The target was the anti-anti-sigma regulatory factor (antagonist of anti-sigma factor) from Thermaerobacter.

Target sequence: MDDVLQLPAGSGHRLLLNGDLDFERAERIAAALQRYAGGPVVLDLSRCQFIDSTGIGVLVDALRSYAARGIEVTAVRVRPAVFEVLEIVGAVDVFGRGLFEIVLDEGEDA

Starting minibinder sequence: SLHQLFFSKYLKFNPKKMAPFELLVAKIGFLLMDHLVMDPSLTKEELREIIFKQIKEKFPEVSDEEINKAFEEAYELVEKFLKEVEEEENN

This is the structural model for those sequences.
Amino acid sequence: MDDVLQLPAGSGHRLLLNGDLDFERAERIAAALQRYAGGPVVLDLSRCQFIDSTGIGVLVDALRSYAARGIEVTAVRVRPAVFEVLEIVGAVDVFGRGLFEIVLDEGEDA
Amino acid sequence: SLHQLFFSKYLKFNPKKMAPFELLVAKIGFLLMDHLVMDPSLTKEELREIIFKQIKEKFPEVSDEEINKAFEEAYELVEKFLKEVEEEENN
């Protein structure tokens, strides 16, 4: 079962994380996010119910890497509980609140 | 990679289980790492000034003394981490 699903979205892609962004999945997710080299990307964490310290680092590294590589991130889709953790640690302020789309339903893989 | 490694080894972040001061240290540690990844030439005192402003803007109720204490603790963690990364690169 893939940890990141790459789905068409407009002129780019939506990278749907298939589970929690935690210590167990962090390395595989980080590698998958780093391999992406297409057009504008939506990072979809709507299936992520929980993020831990390692996962926060993976997300921040990916966002910084995409910016450095000129890959536009059009939205980071997160559930309320994950958004709250990212806000408390300061990531929402660093990347801008407008980047984060708070969603209540899990993302579909179609 | 540097954010992932720092958070996995040096800065365990669990807001439901951390005291307010521990959360402040973690937040400052996050900011330190992000600033240093973006501009490695920043000095400790430049980082203190930038981060002090960031924290006071977001949390005006936190005293100057608490911010400076948390900064010293967070900087020590970041400094220790960066020295270990440098040593591993030289092996």

All structures and binding effects described here were computed rather than measured.

## Step 1: V37L

Once V37L was introduced into binder helix 2, the predicted interaction with the target weakened. V37 had made no lasting contact, and the longer leucine gave no reliably placed complex, so no contact could account for the loss. The starting design remained the parent sequence, the best so far and the basis for the next substitution.

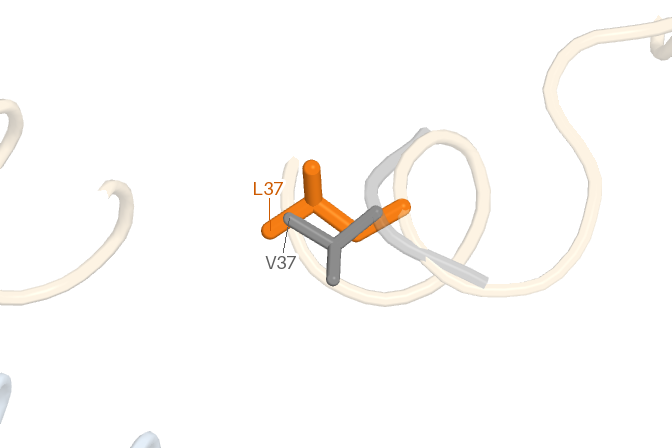
V37L is shown with the old side chain gray and the new one orange; target residues, blue in close-ups, are too distant to appear here. Here and below, any dashes link polar atoms that lie close in one sampled model; some don't hold up in repeat predictions, and the text doesn't count them.

## Step 2: H3M

Carrying H3M in helix 1, the design was predicted to be a stronger binder than the parent sequence. H3 had rested against target G57, V60 and D61. Methionine gave up the side-chain hydrogen bond to D61 but kept the backbone bond and the contacts with G57 and V60, a small nonpolar patch that may have suited its flexible chain better. Binder L2 and F7 gained backbone hydrogen bonds to target D61 and S53, respectively. H3M was carried forward.

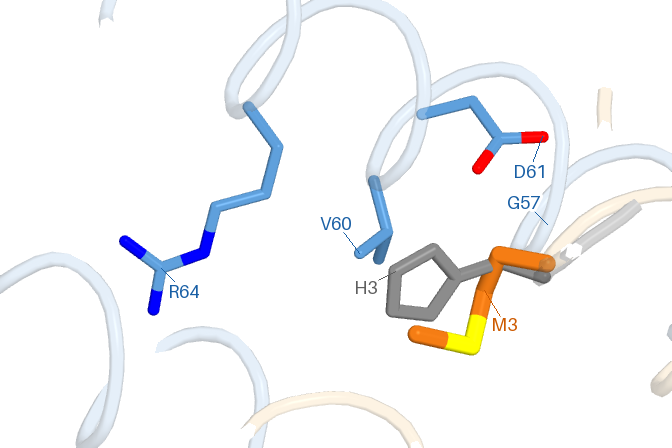
H3M is shown with target G57, V60, D61 and R64.

## Step 3: K27R

With K27R in helix 2, the binder was expected to bind far more tightly. Lysine had offered a hydrogen bond to the backbone of target I88. Arginine bonded to the backbones of both E87 and I88, lay against V89 and G90, and formed a salt bridge with D93. Its broad guanidinium group can serve several acceptors at once, which probably explained the gain. Binder L23 also settled onto target I88. K27R joined the parent sequence.

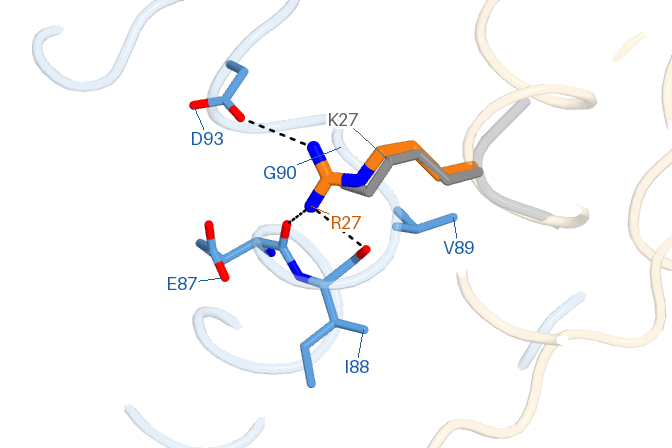
K27R is shown with target E87, I88, V89, G90 and D93.

## Step 4: D34N

The acid-to-amide substitution D34N in binder helix 2 left predicted binding about as it was. The salt bridge with target R64 became a hydrogen bond. Asparagine has nearly the shape of aspartate, so the charge seemed dispensable when a similar polar group remained. The parent sequence kept D34.

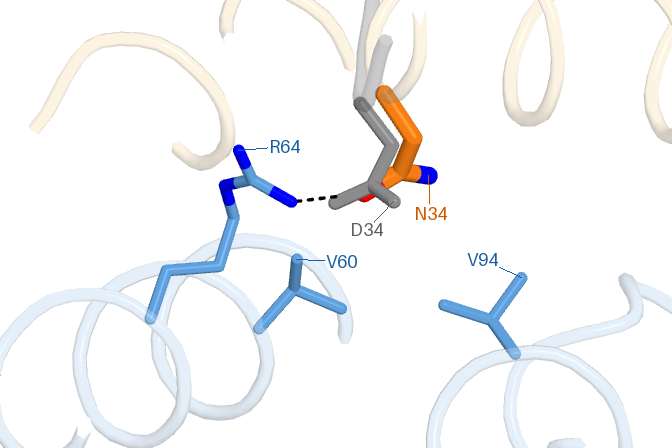
D34N is shown with target V60, R64 and V94.

## Step 5: D34S

In comparison to the parent sequence, the binder carrying D34S showed a loss of predicted affinity. Serine also traded the salt bridge with target R64 for a hydrogen bond. Since asparagine had been tolerated, serine's shorter reach was a likelier cause than the missing charge. The substitution was dropped.

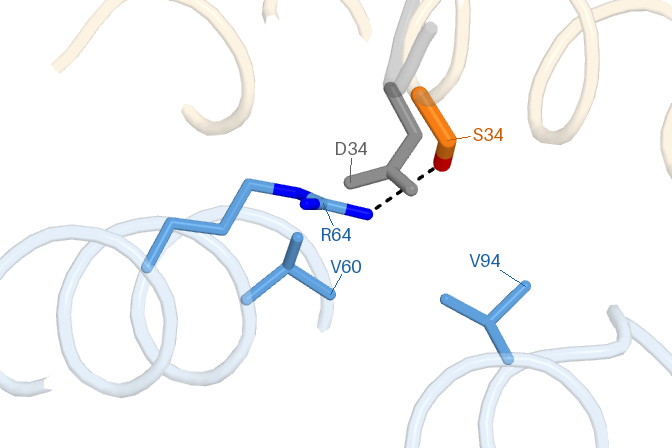
D34S is shown with target V60, R64 and V94.

## Step 6: D34F

The binder bearing D34F was predicted to engage the target less tightly than the parent sequence did. The ring lay against target V94 and F95, and binder V37 met target R64. However, the salt bridge disappeared, as did the backbone hydrogen bonds from binder M3 and Q4 to target D61. The added nonpolar contact apparently did not repay these polar losses, and D34 stayed.

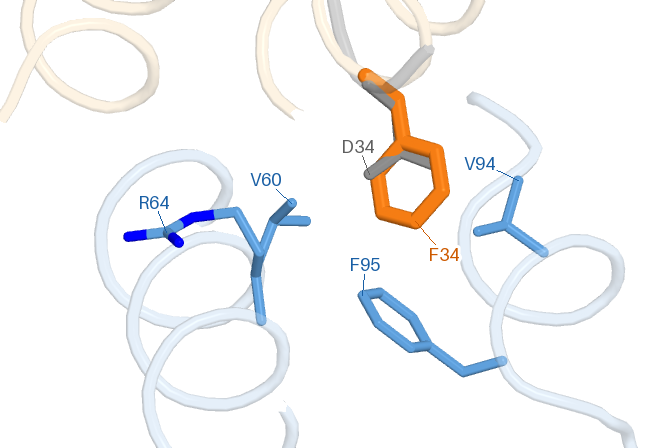
D34F is shown with target V60, R64, V94 and F95.

## Step 7: F7I

Once F7I was introduced into binder helix 1, the modelled interaction weakened sharply. F7 had spanned target S53, I56, G57 and V89, with a backbone hydrogen bond to S53. Isoleucine touched only S53 and I56 and lost that bond. Though hydrophobic, this shorter, branched side chain probably could not fill the space the ring had occupied. F7 was retained.

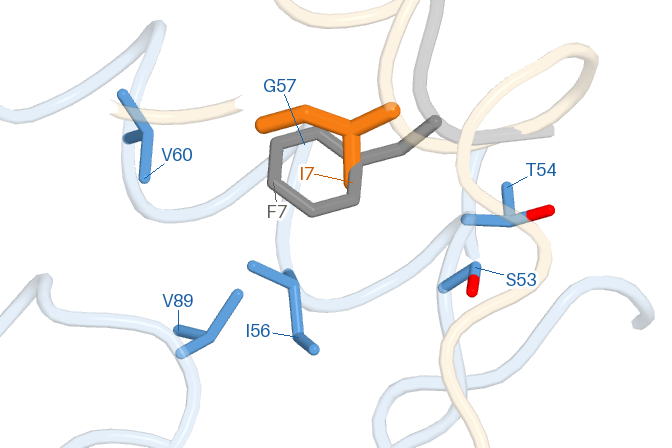
F7I is shown with target residues including S53, I56, G57 and V89.

## Step 8: Q4V, F13W and R27E

Carrying Q4V, F13W and R27E, the design was predicted to be a far weaker binder than the parent sequence. No dependable complex emerged, leaving only the old contacts to reason from. Glutamate put a negative charge where binder R27 had paired with target D93, tryptophan may have crowded the patch around target I88 and V89, and valine is less suited to a helix than glutamine. Their effects could not be separated, and none was kept.

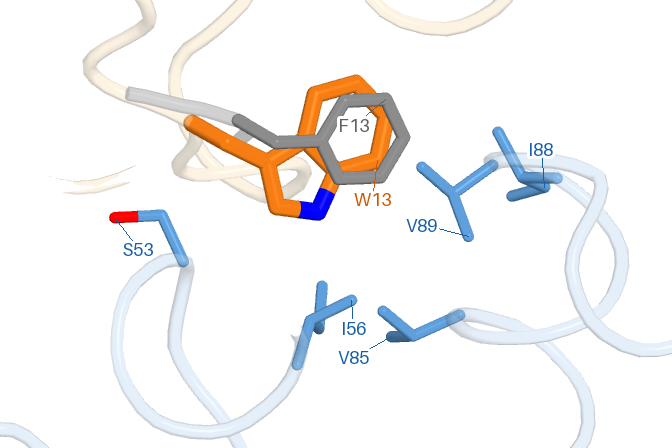
F13W is shown with target S53, I56, V85, I88 and V89.

## Step 9: F13S

With F13S in the loop after helix 1, the binder was expected to bind much less tightly. Serine still made a backbone hydrogen bond with target S53, but the ring's contacts with I56, V85, I88 and V89 vanished. Binder F7 also lost its hold on target S53 and V89, suggesting that F13 both covered this nonpolar patch and helped seat the other ring. The parent sequence stood.

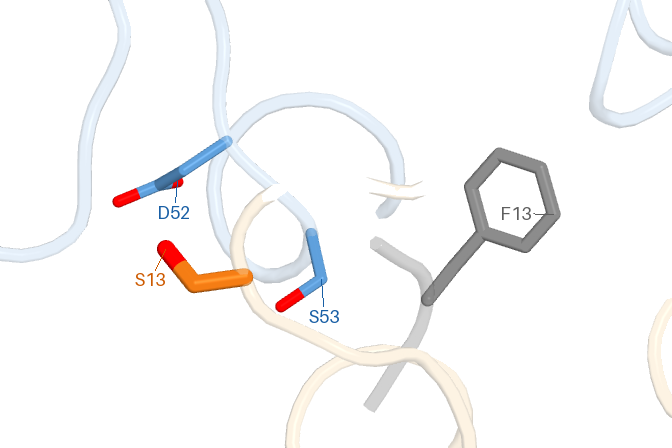
F13S is shown with target D52 and S53, the old binder overlaid on the new pose.

## Step 10: Q4M, P15L and D34V

The triple substitution Q4M, P15L and D34V in the binder greatly weakened predicted binding. In the parent sequence, Q4 had met target V58 and D61, the loop residue P15 had touched target I88, and D34 had paired with target R64. The variant's position on the target was too uncertain to read new contacts. Losing the proline's stiffness or the salt bridge might have mattered, but no substitution was isolated. All were discarded.

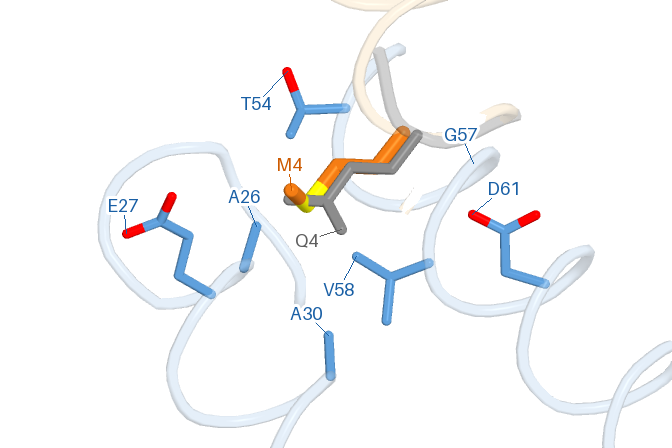
Q4M is shown with target residues including T54, G57, V58 and D61.

## Step 11: L23R

In comparison to the parent sequence, the binder carrying L23R in helix 2 showed a large loss of computed affinity. Arginine touched target I88 as leucine had, but binder F7 left target V89, and binder M3 and F13 lost their backbone hydrogen bonds to the target. A strongly polar group beside this hydrophobic patch may have unsettled the wider fit. L23 stayed.

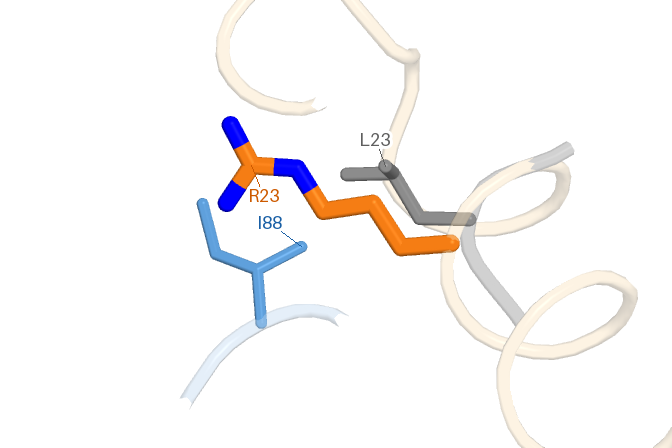
L23R is shown with target I88.

## Step 12: F30L

The binder bearing F30L in helix 2 was modelled as engaging the target far less tightly than the parent sequence did. Leucine preserved the contacts with target V60, V89, G90 and A91 and lost only V94. So large a penalty suggested that the reach and flat face of the ring mattered beyond simple hydrophobicity. F30 was retained.

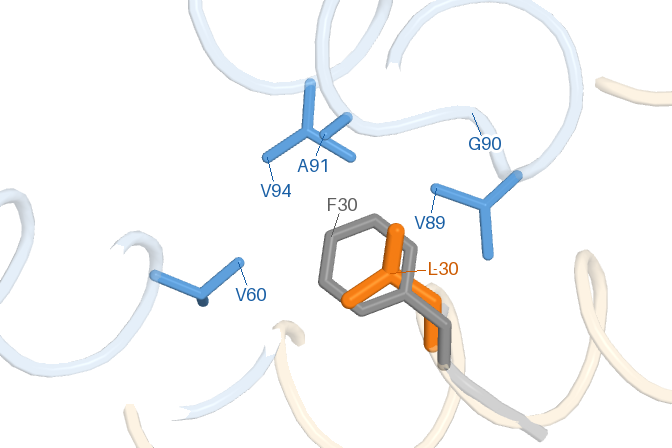
F30L is shown with target V60, V89, G90, A91 and V94.

## Step 13: D34Y

Once D34Y was introduced into the binder, the predicted interaction weakened greatly. Like phenylalanine, tyrosine exchanged the salt bridge with target R64 for contact with V94 and F95, while binder M3 and Q4 lost their backbone bonds to target D61. A bulky ring here again seemed to disturb helix 1, although the contacts did not explain why tyrosine cost more. It was not adopted.

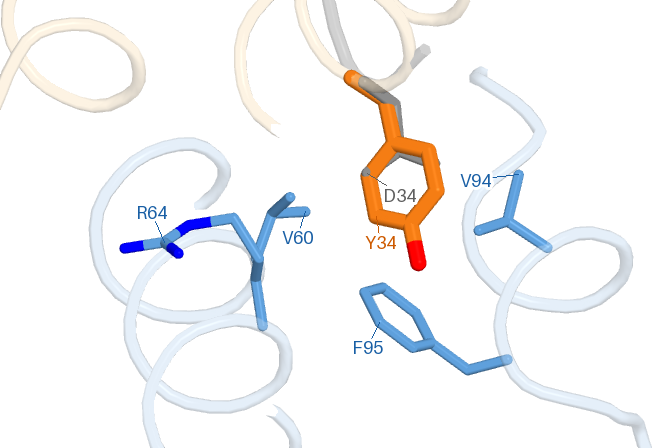
D34Y is shown with target V60, R64, V94 and F95.

## Step 14: M3Q, F30A and L31Q

Carrying M3Q, F30A and L31Q, the design was expected to be a much weaker binder than the parent sequence. Binder M3 had touched target V60, F30 had covered the patch from V60 across to V94, and L31 had only grazed V94. No trustworthy binding arrangement was found for the variant. Step 12 made removal of the ring a plausible cause, but the two polar glutamines could also have contributed. The set was dropped.

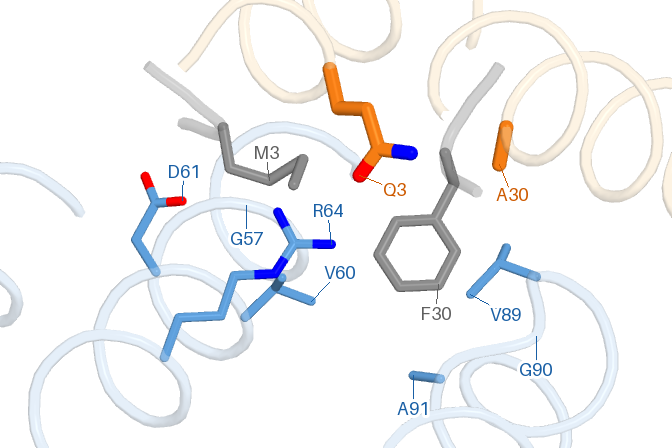
F30A and M3Q are shown with target residues including V60, D61, V89, G90 and A91.

## Step 15: F13L

With F13L, the binder was expected to bind far less tightly. Leucine kept the backbone hydrogen bond to target S53 and the contact with V89, but no longer reached I56, V85 or I88. Binder L23 also came off target I88. Together with F13S, this suggested that the loop position needed the breadth of a ring. F13 stayed.

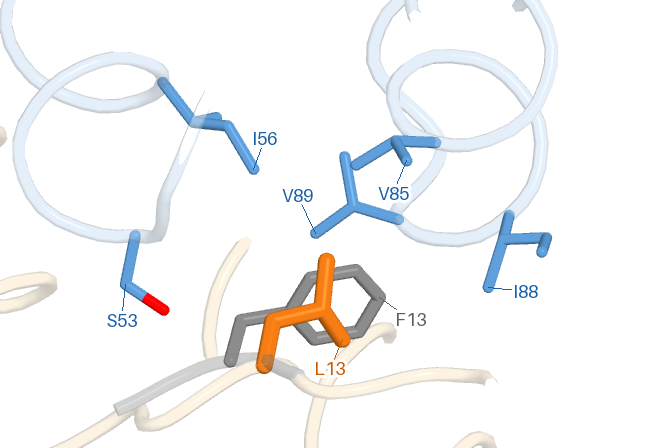
F13L is shown with target S53, I56, V85, I88 and V89.

## Step 16: N68D

The amide-to-acid substitution N68D in binder helix 4 left predicted binding essentially unchanged. Neither residue made sustained contact with the target, so the added charge presumably had little to act on. It was not carried forward.

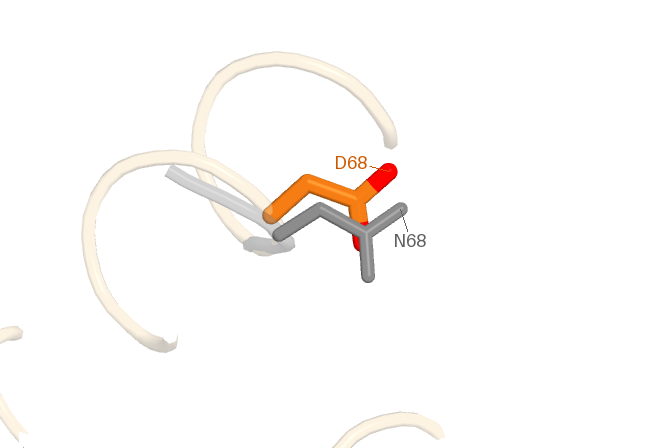
N68D is shown with no target residue near enough to draw.

## Step 17: S1D, L11F and F13Y

In comparison to the parent sequence, the binder carrying S1D, L11F and F13Y showed little or no change in predicted affinity. At the N terminus, D1 made a backbone hydrogen bond to target D61, which S1 had only brushed. Binder Y13 kept a backbone bond with target S53 but left the old nonpolar patch for target F23, F50 and D52. In helix 1, where L11 had skimmed target S53, F11 reached target V89. That ring may have compensated for the shift, though no variant tested it alone. The parent sequence stood.

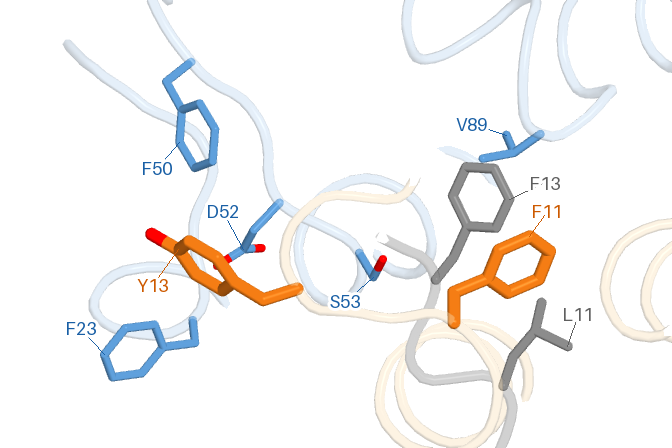
F13Y and L11F are shown with target F23, F50, D52, S53 and V89, the old binder overlaid on the new pose.

## Step 18: D34N, V37L and M38D

The binder bearing D34N, V37L and M38D was predicted to engage the target more tightly than the parent sequence did. All three helix 2 residues met target R64: N34 hydrogen-bonded to it, L37 added packing that valine had lacked, and D38 replaced methionine's packing with a salt bridge. The ion pair had thus moved one helical turn along the binder.

Alone, D34N had been neutral and V37L had harmed the starting design, so context appeared to matter. M38D was never tried by itself, leaving the credit with the combination. All three entered the parent sequence.

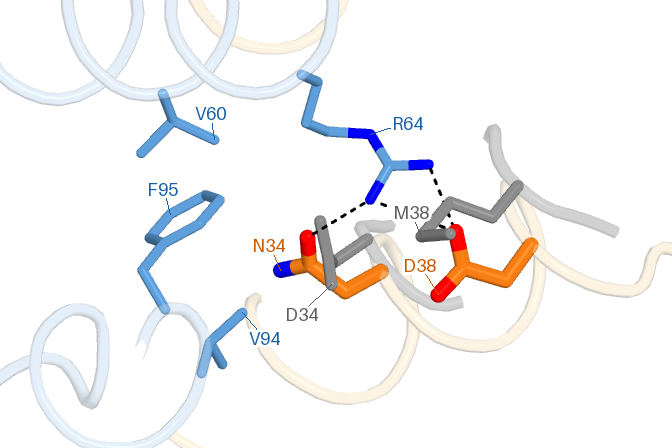
D34N and M38D are shown with target V60, R64, V94 and F95.

## Step 19: L2Y, L23Q and L37H

Once L2Y, L23Q and L37H were introduced into the binder, the computed interaction weakened sharply. Each position kept its target partner: Y2 bonded through its backbone to D61, Q23 touched I88, and H37 lay against R64 and added a hydrogen bond. Among shifts elsewhere, binder F7 lost target I56 and G57. A polar residue at position 23 echoed L23R, but the cause was not isolated. None was kept.

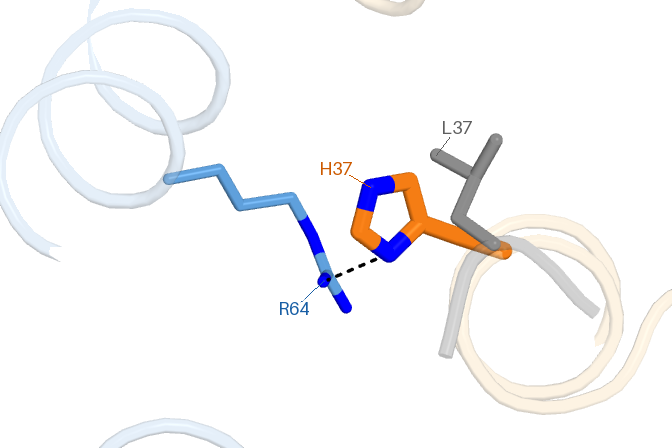
L37H is shown with target R64.

## The resulting binder and the target's preferences

The best design was that of step 18. It carried H3M, K27R, D34N, V37L and M38D, and was predicted to bind far more tightly than the starting design, with a confidently modelled interface.

Final binder sequence: SLMQLFFSKYLKFNPKKMAPFELLVARIGFLLMNHLLDDPSLTKEELREIIFKQIKEKFPEVSDEEINKAFEEAYELVEKFLKEVEEEENN

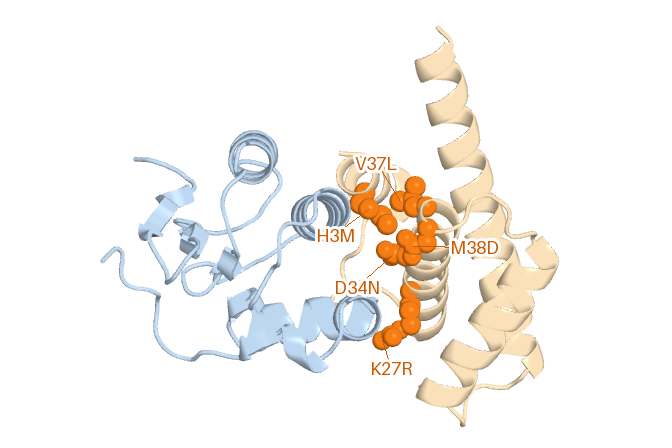
The final complex is shown with the target pale blue, the binder pale orange and the side chains that differ from the start as orange spheres.

The predictions favored a core of phenylalanines at binder positions 7, 13 and 30, covering the nonpolar target surface around I56, V60, I88, V89 and V94. They favored arginine at 27, where it reached the target backbone at E87 and I88 and the acidic side chains of E87 and D93. Methionine at 3 and leucine at 23 supplied nonpolar contact beside this core, while the backbone of the binder's first residues bonded to target D61. Around target R64, the preferred arrangement combined an amide at 34, leucine at 37 and an acid at 38.

The predictions argued against shrinking the core rings, even to other hydrophobic side chains, and tolerated tyrosine at 13 in a variant that also had a ring at 11. They also disfavored serine or an aromatic ring at 34 and a charged or, less certainly, neutral polar residue at 23. An acid at 27, though tried only alongside other substitutions, looked best avoided beside the target's own negative charges.